# Recognizing a phenylalanine loop on acylphosphatase

A phenylalanine follows a glycine and a valine in a loop of acylphosphatase, offering an aromatic ring beside accessible backbone. This case follows a minibinder modelled against that site. All structures and outcomes were computed, and none came from an assay.

Target sequence: MFIYFPFRFSSLLLVLFTLSMGSLKLLSTEFEVYGIVQGVFFRKYTQQEATRLGLKGWCMNTQAGTVKGVLEGDANKVADMKTWLQTKGSPQSRIDKTEFKNEKEIQKLTFDDFKIKR

Starting binder: MTRMERLEAEARRIARRYARRYRGRLRRLRRRYGLSDFEMSRLKLEVAFAAQAEFLGRYGRLIRSRRELNELEDIIGDELAKI

Computed backbone of the complex, before any changes:
Amino acid sequence: MFIYFPFRFSSLLLVLFTLSMGSLKLLSTEFEVYGIVQGVFFRKYTQQEATRLGLKGWCMNTQAGTVKGVLEGDANKVADMKTWLQTKGSPQSRIDKTEFKNEKEIQKLTFDDFKIKR
Amino acid sequence: MTRMERLEAEARRIARRYARRYRGRLRRLRRRYGLSDFEMSRLKLEVAFAAQAEFLGRYGRLIRSRRELNELEDIIGDELAKI
């Protein structure tokens, strides 16, 4: 009786497919966060969260009272950071909205850390 | 001394007081619970926020712009990141 491990191949293919869908793609996106986001350590909390997720880029305060920046990294971690920037932020912040633009796949990171620009 | 120079000096003074008060407590928490660098950085930022709340309660009405507020936030945050 020929037992051709169809169950193990199906599970392996599912794992490999799942890994390839998330772990091999690098994204870059620009962001801008609106609300009460200056004077509440928003940039430092953003830097800490991006660093925890292994993301690179930068953020800064704008003269319009927003925080803007760039995220680069693993697509799944970029998605997690986007959720954080839309819903959480720093403890005393109020996020009214967050915009993302110029999202694109990249072949390699262009930043080596996540910096606060002043 | 200008208004902004005084505000910067007071922000440093308050932040350094909070740093002295909490440095030992944070080191004990790190040892007792094996806290990561991320967890320690988060706790230091909680102390920075407390220092800023005191500073703004005493001097906030003297701040004339978002630019000044952001500079003073940077001073306080930088002092607490050192501990």

The target's ring, F41, lay between its Q38–V40 stretch and a helix bearing R43, K44, Y45, Q48, E49 and R52, with the terminal R118 nearby. The binder faced this surface with helices 2 and 3. A script chose the changes, and each design was compared with the template, the best design up to that point. Target residues are labelled as such below; all others are the binder's.

## 1. L69E+E73S

L69E+E73S brought a large predicted loss, with no reliable pose. On helix 3, L69 had rested against target G39. E73 had hydrogen-bonded to the backbone of target G39, V40 and F41 and formed a salt bridge with target R43. Serine is uncharged and probably too short to do this work, although the paired changes left its share uncertain.

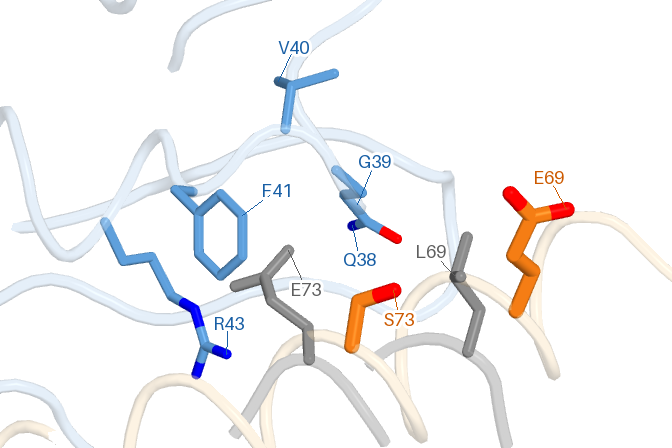
L69E+E73S near target Q38–F41 and R43, with old side chains gray, new ones orange and target residues blue. Each close-up shows one of several predicted models, with close polar atoms joined by dashes; the text goes by what most predictions agree on, which may be fewer bonds.

## 2. L69F

L69F left predicted binding essentially unchanged. The ring lay against target G39 as leucine had, while N70 lost its hydrogen bond to target N61. Glycine leaves its backbone exposed, and either nonpolar side chain apparently covered it adequately.

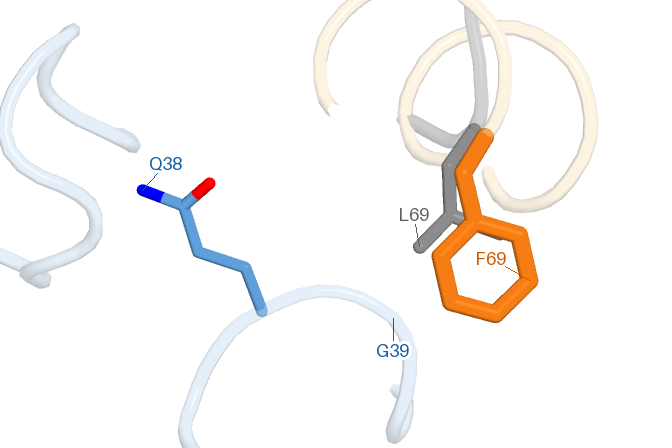
L69F beside target Q38 and G39.

## 3. D74A

With D74A came a large predicted loss. The helix 3 aspartate had formed salt bridges with target R43 and R118, whereas alanine only grazed the latter. Hydrogen bonds from N70 to target N61 and E73 to target G39 also disappeared, though F49 reached target P91. These arginines evidently favored an acidic partner.

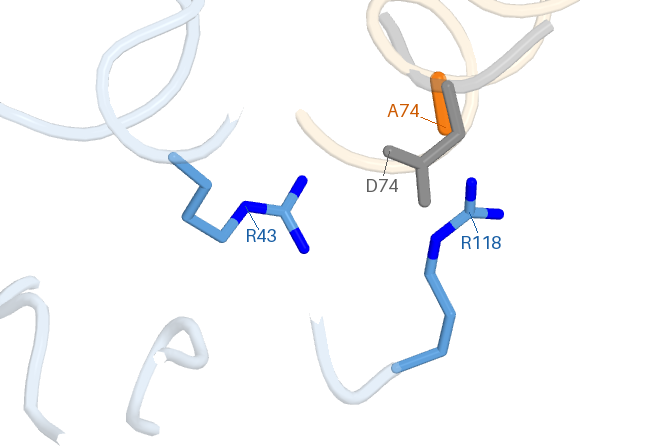
D74A with target R43 and R118.

## 4. R42A+E73R

R42A+E73R produced a large predicted loss and could not be placed with confidence. On helix 2, R42 had lain against target Y45, hydrogen-bonded to target Q48 and paired with target E49. Alanine removed that reach, while R73 put positive charge where target R43 had met an acid. Either change could have contributed.

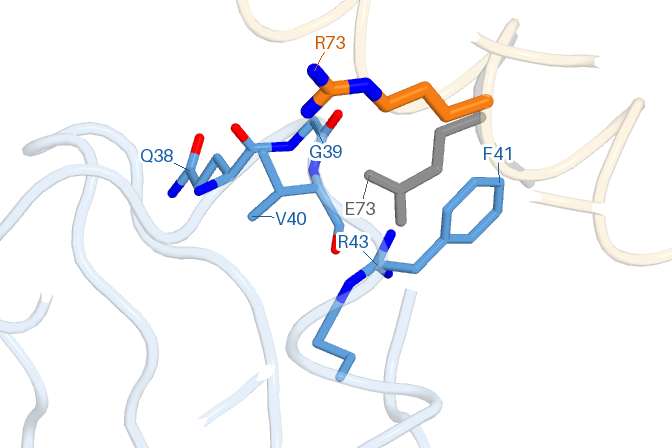
E73R overlaid on the earlier pose, near target Q38–F41 and R43.

## 5. R42E+L45M

The outcome of R42E+L45M was a predicted loss. On helix 2, methionine kept leucine's contacts with target F41, K44 and Y45. E42, however, merely brushed target Q48 and gave up arginine's other contacts. Repulsion from target E49 was plausible, but neither change was tested alone.

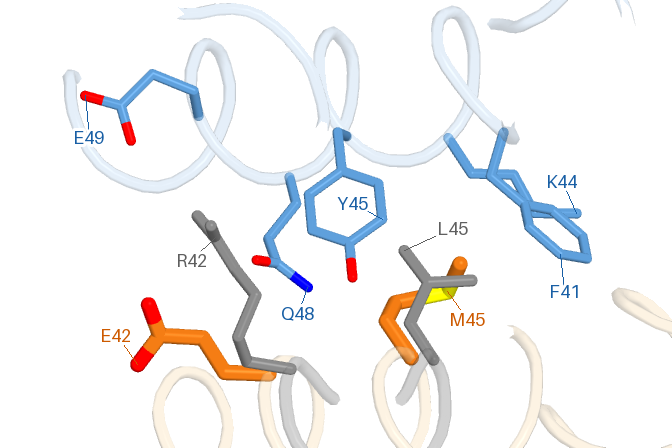
R42E+L45M among target F41, K44, Y45, Q48 and E49.

## 6. A48L

A48L led to a large predicted loss. The helix 2 alanine had sat against target F41, and leucine reached target K44 as well. Yet L45 parted from target F41, R42 shifted from target Y45 toward target Q48, and E73 lost its hydrogen bond to target V40. The extra bulk probably wedged apart a close fit.

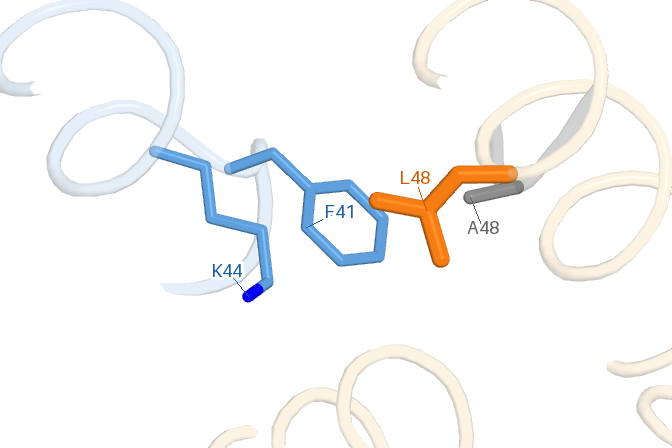
A48L against target F41 and K44.

## 7. R42F+R66M

A large predicted loss followed R42F+R66M. On helix 3, R66 had hydrogen-bonded to target Q38 and the backbone of target Q63, and touched target G65. Methionine kept only contact with target Q38, and F42 only with target Q48. D78 also lost its salt bridge to target K44. Nonpolar bulk seemed a poor substitute for these polar interactions taken together.

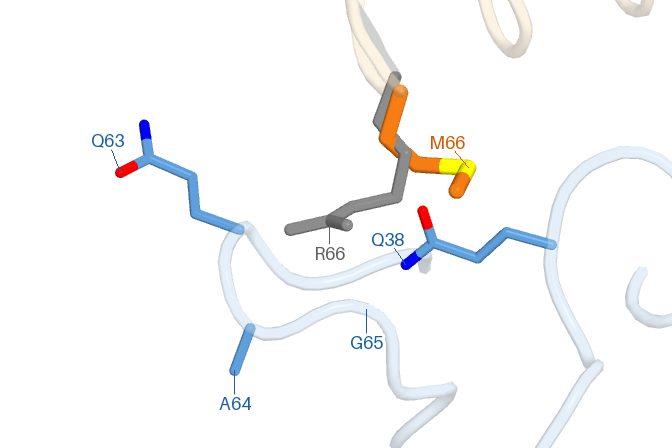
R66M near target Q38, Q63, A64 and G65.

## 8. D78Q

D78Q alone caused a large predicted loss, leaving the pose unresolved. The helix 3 aspartate had formed salt bridges with target K44 and R118. Glutamine is longer and can hydrogen-bond but is neutral, suggesting that this basic patch needed the charge.

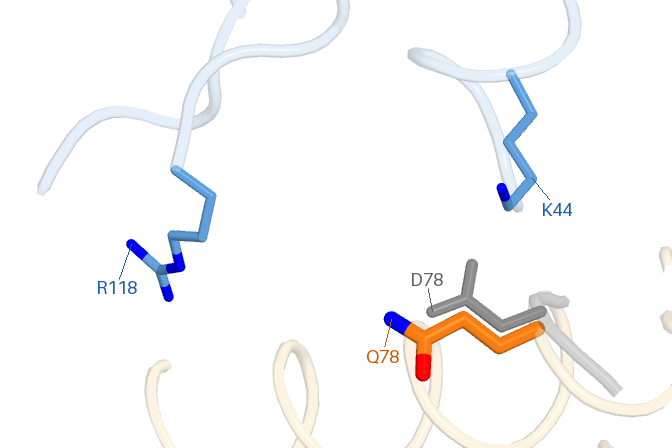
D78Q with target K44 and R118.

## 9. E73G+D74S

For E73G+D74S, the predicted loss was large, and no dependable complex emerged. The changes removed the carboxylates that had engaged the target's loop backbone, R43 and R118. Glycine may also have loosened helix 3.

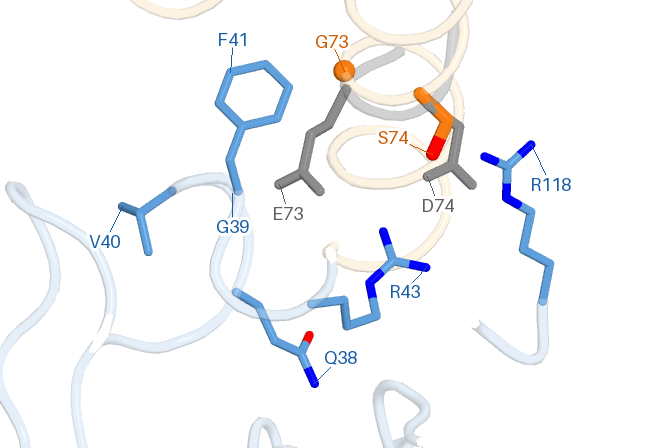
E73G+D74S overlaid on the earlier pose, near target Q38–F41, R43 and R118.

## 10. L45F+D78N

L45F+D78N gave a large predicted loss and an uncertain pose. Asparagine preserved aspartate's size but not its charge toward target K44 and R118, echoing design 8. Phenylalanine might also have crowded leucine's niche among target F41, K44 and Y45, so the effects could not be separated.

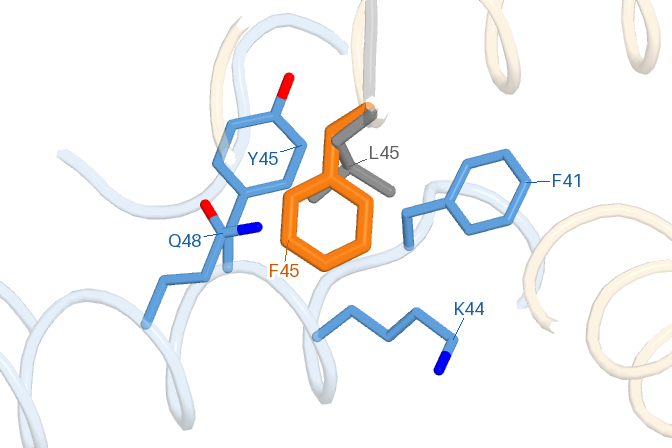
L45F overlaid on the earlier pose, among target F41, K44, Y45 and Q48.

## 11. R42I+E73F

R42I+E73F also registered a large predicted loss, without a credible placement. Both charged side chains became hydrocarbons, which cannot pair with target E49 or R43. Phenylalanine at 73 also had no good acceptor to offer the target's backbone NH groups.

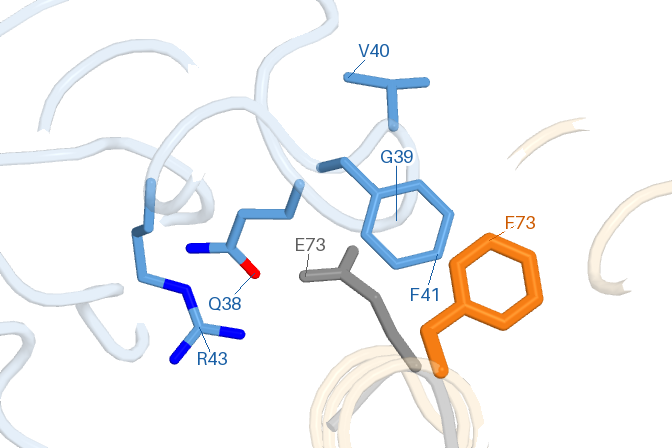
E73F overlaid on the earlier pose, near target Q38–F41 and R43.

## 12. E46F+E73I

Combining E46F+E73I resulted in a large predicted loss, and the binder found no convincing position. E46, on helix 2, had only skimmed target Y45. Isoleucine at 73 removed a whole polar network at the target loop, making it the likelier cause, though not an isolated one.

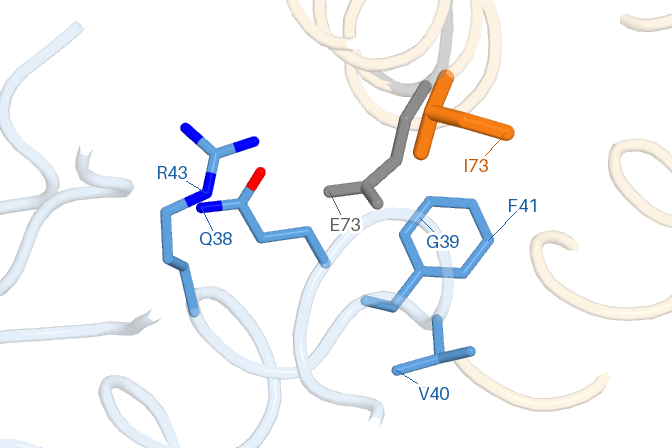
E73I overlaid on the earlier pose, near target Q38–F41 and R43.

## 13. E46L

E46L yielded a predicted gain and became the template. Leucine, like glutamate, made only glancing contact with target Y45. F49 picked up contact with target P91, while N70 lost its hydrogen bond to target N61. Both shifts had also accompanied design 3, so the contacts did not explain the gain. Leucine may have stabilized the helix or removed an unhelpful charge.

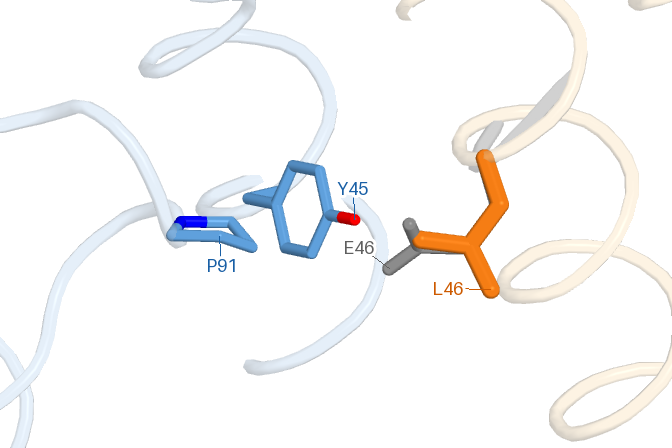
E46L near target Y45 and P91.

## 14. F49K+Q52R

On the new template, F49K+Q52R incurred a large predicted loss, with no settled pose. On helix 2, F49 had contacted target V40, F41, Y45, P91 and Q92, and Q52 had leaned on target F41. Long cationic side chains were probably ill suited to this largely nonpolar surface.

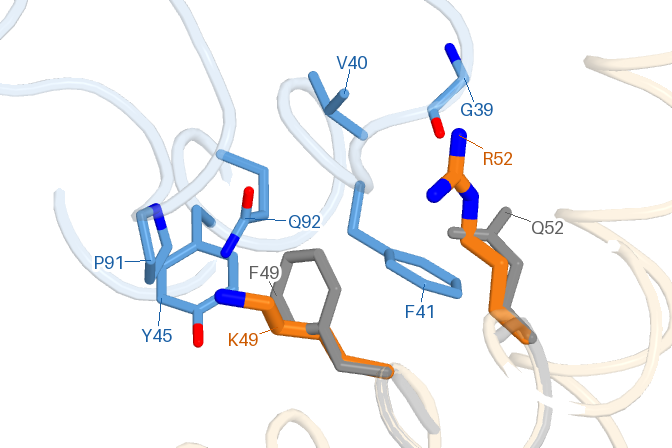
F49K+Q52R overlaid on the earlier pose, near target G39–F41, Y45, P91 and Q92.

## 15. Q52I

Q52I amounted to a predicted loss. Isoleucine still touched target F41, but E73 lost its hydrogen bond to the backbone of target V40. A side chain branching close to the helix may have fitted less well than flexible glutamine, disturbing the neighboring network.

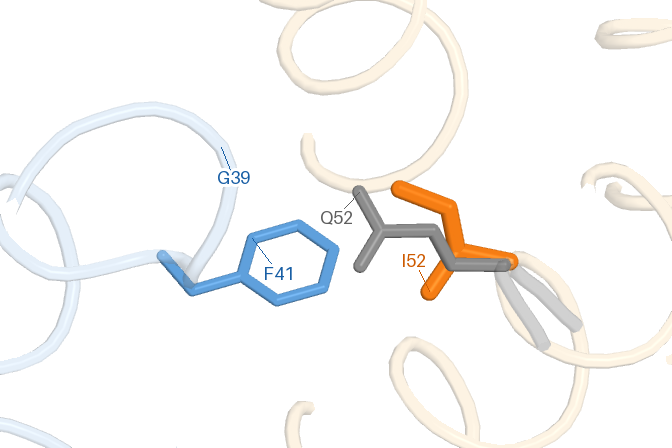
Q52I beside target G39 and F41.

## 16. E39Q+F49A

E39Q+F49A delivered a predicted gain and was carried forward, with E46L, as the template. Neither residue at position 39 of helix 2 made lasting contact with the target. A49 surrendered phenylalanine's broad footprint and only brushed target F41. The ring was thus dispensable here, but the contacts did not account for the gain. Relief of crowding, removal of a charge, or both could have helped.

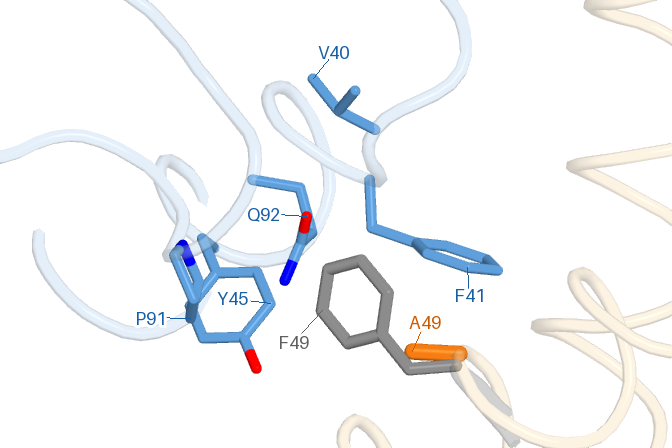
F49A near target V40, F41, Y45, P91 and Q92.

## 17. L46Y+E73I

L46Y+E73I ended in a large predicted loss, and the binder adopted a different pose. Neither new side chain maintained contact with the target. Leucine's touch on target Y45 had been faint, so losing E73's hold on the target loop and R43 seemed the stronger explanation.

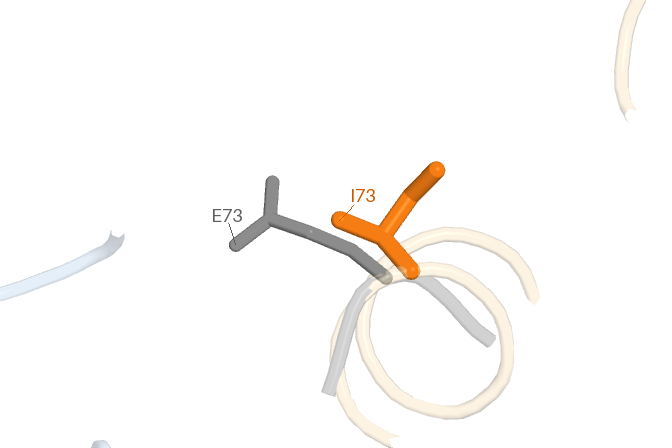
E73I with the old binder laid onto the new pose, and no target residue close enough to draw.

## 18. R42E+G77A

The predicted loss from R42E+G77A was large. On helix 3, alanine pressed against target F41 and K44, which glycine had scarcely reached. E42 contacted target Q48 but lacked arginine's polar bonds. S41 lost its contact and backbone hydrogen bond with target Q48, and D78 its salt bridge to target K44. Crowding by the methyl group and charge reversal were both possible causes.

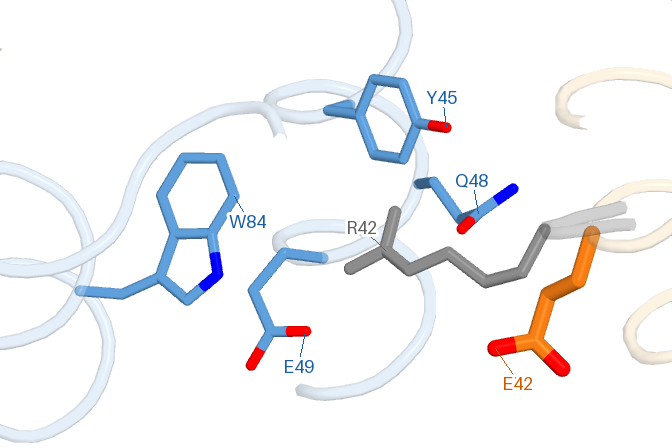
R42E near target Y45, Q48, E49 and W84.

## 19. R42N

R42N made no appreciable predicted difference, and the template was retained. Asparagine kept a hydrogen bond to target Q48 without arginine's contacts to target Y45 and E49, while L45 slipped from target F41. The salt bridge therefore appeared dispensable, tempering the interpretation of earlier paired changes at 42.

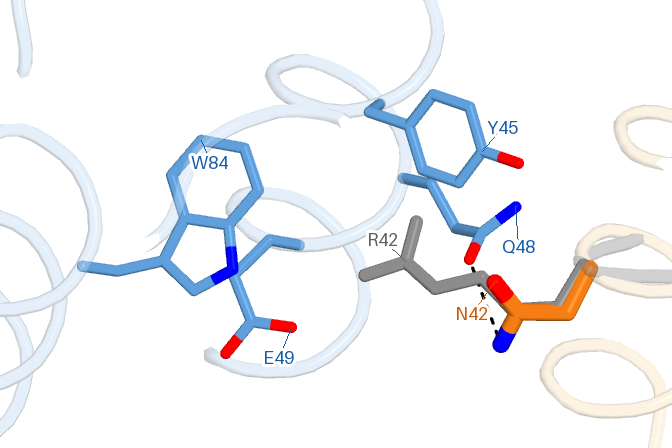
R42N near target Y45, Q48, E49 and W84.

## What the predictions favored

The best design overall was design 16, carrying E39Q+E46L+F49A. It showed a large predicted gain over the start and a confidently modelled interface.

Final binder: MTRMERLEAEARRIARRYARRYRGRLRRLRRRYGLSDFQMSRLKLLVAAAAQAEFLGRYGRLIRSRRELNELEDIIGDELAKI

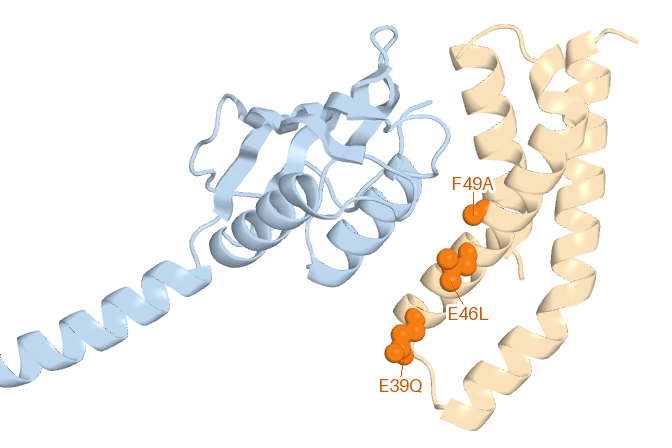
The final complex, with the target pale blue, the binder pale orange and side chains differing from the start as orange spheres.

The predictions favored an acidic face on helix 3. D74 paired with target R43 and R118, and D78 with target K44 and R118; a single neutral replacement of either brought a large predicted loss. E73 engaged target R43 and the loop backbone. Every design replacing it fared much worse, although each carried another change. Nearby, R66 and N70 supplied hydrogen bonds, and leucine or phenylalanine at 69 covered target G39.

Around target F41, the models favored a close fit from L45, small A48 and flexible Q52, with G77 possibly leaving needed room. Leucine improved on glutamate at 46, and alanine served at 49 alongside Q39. F38 and S41 met target Q48, where either arginine or asparagine at 42 could add a hydrogen bond. The predictions argued against neutralizing the helix 3 acids, enlarging 48, placing isoleucine at 52 or adding positive charge at both 49 and 52.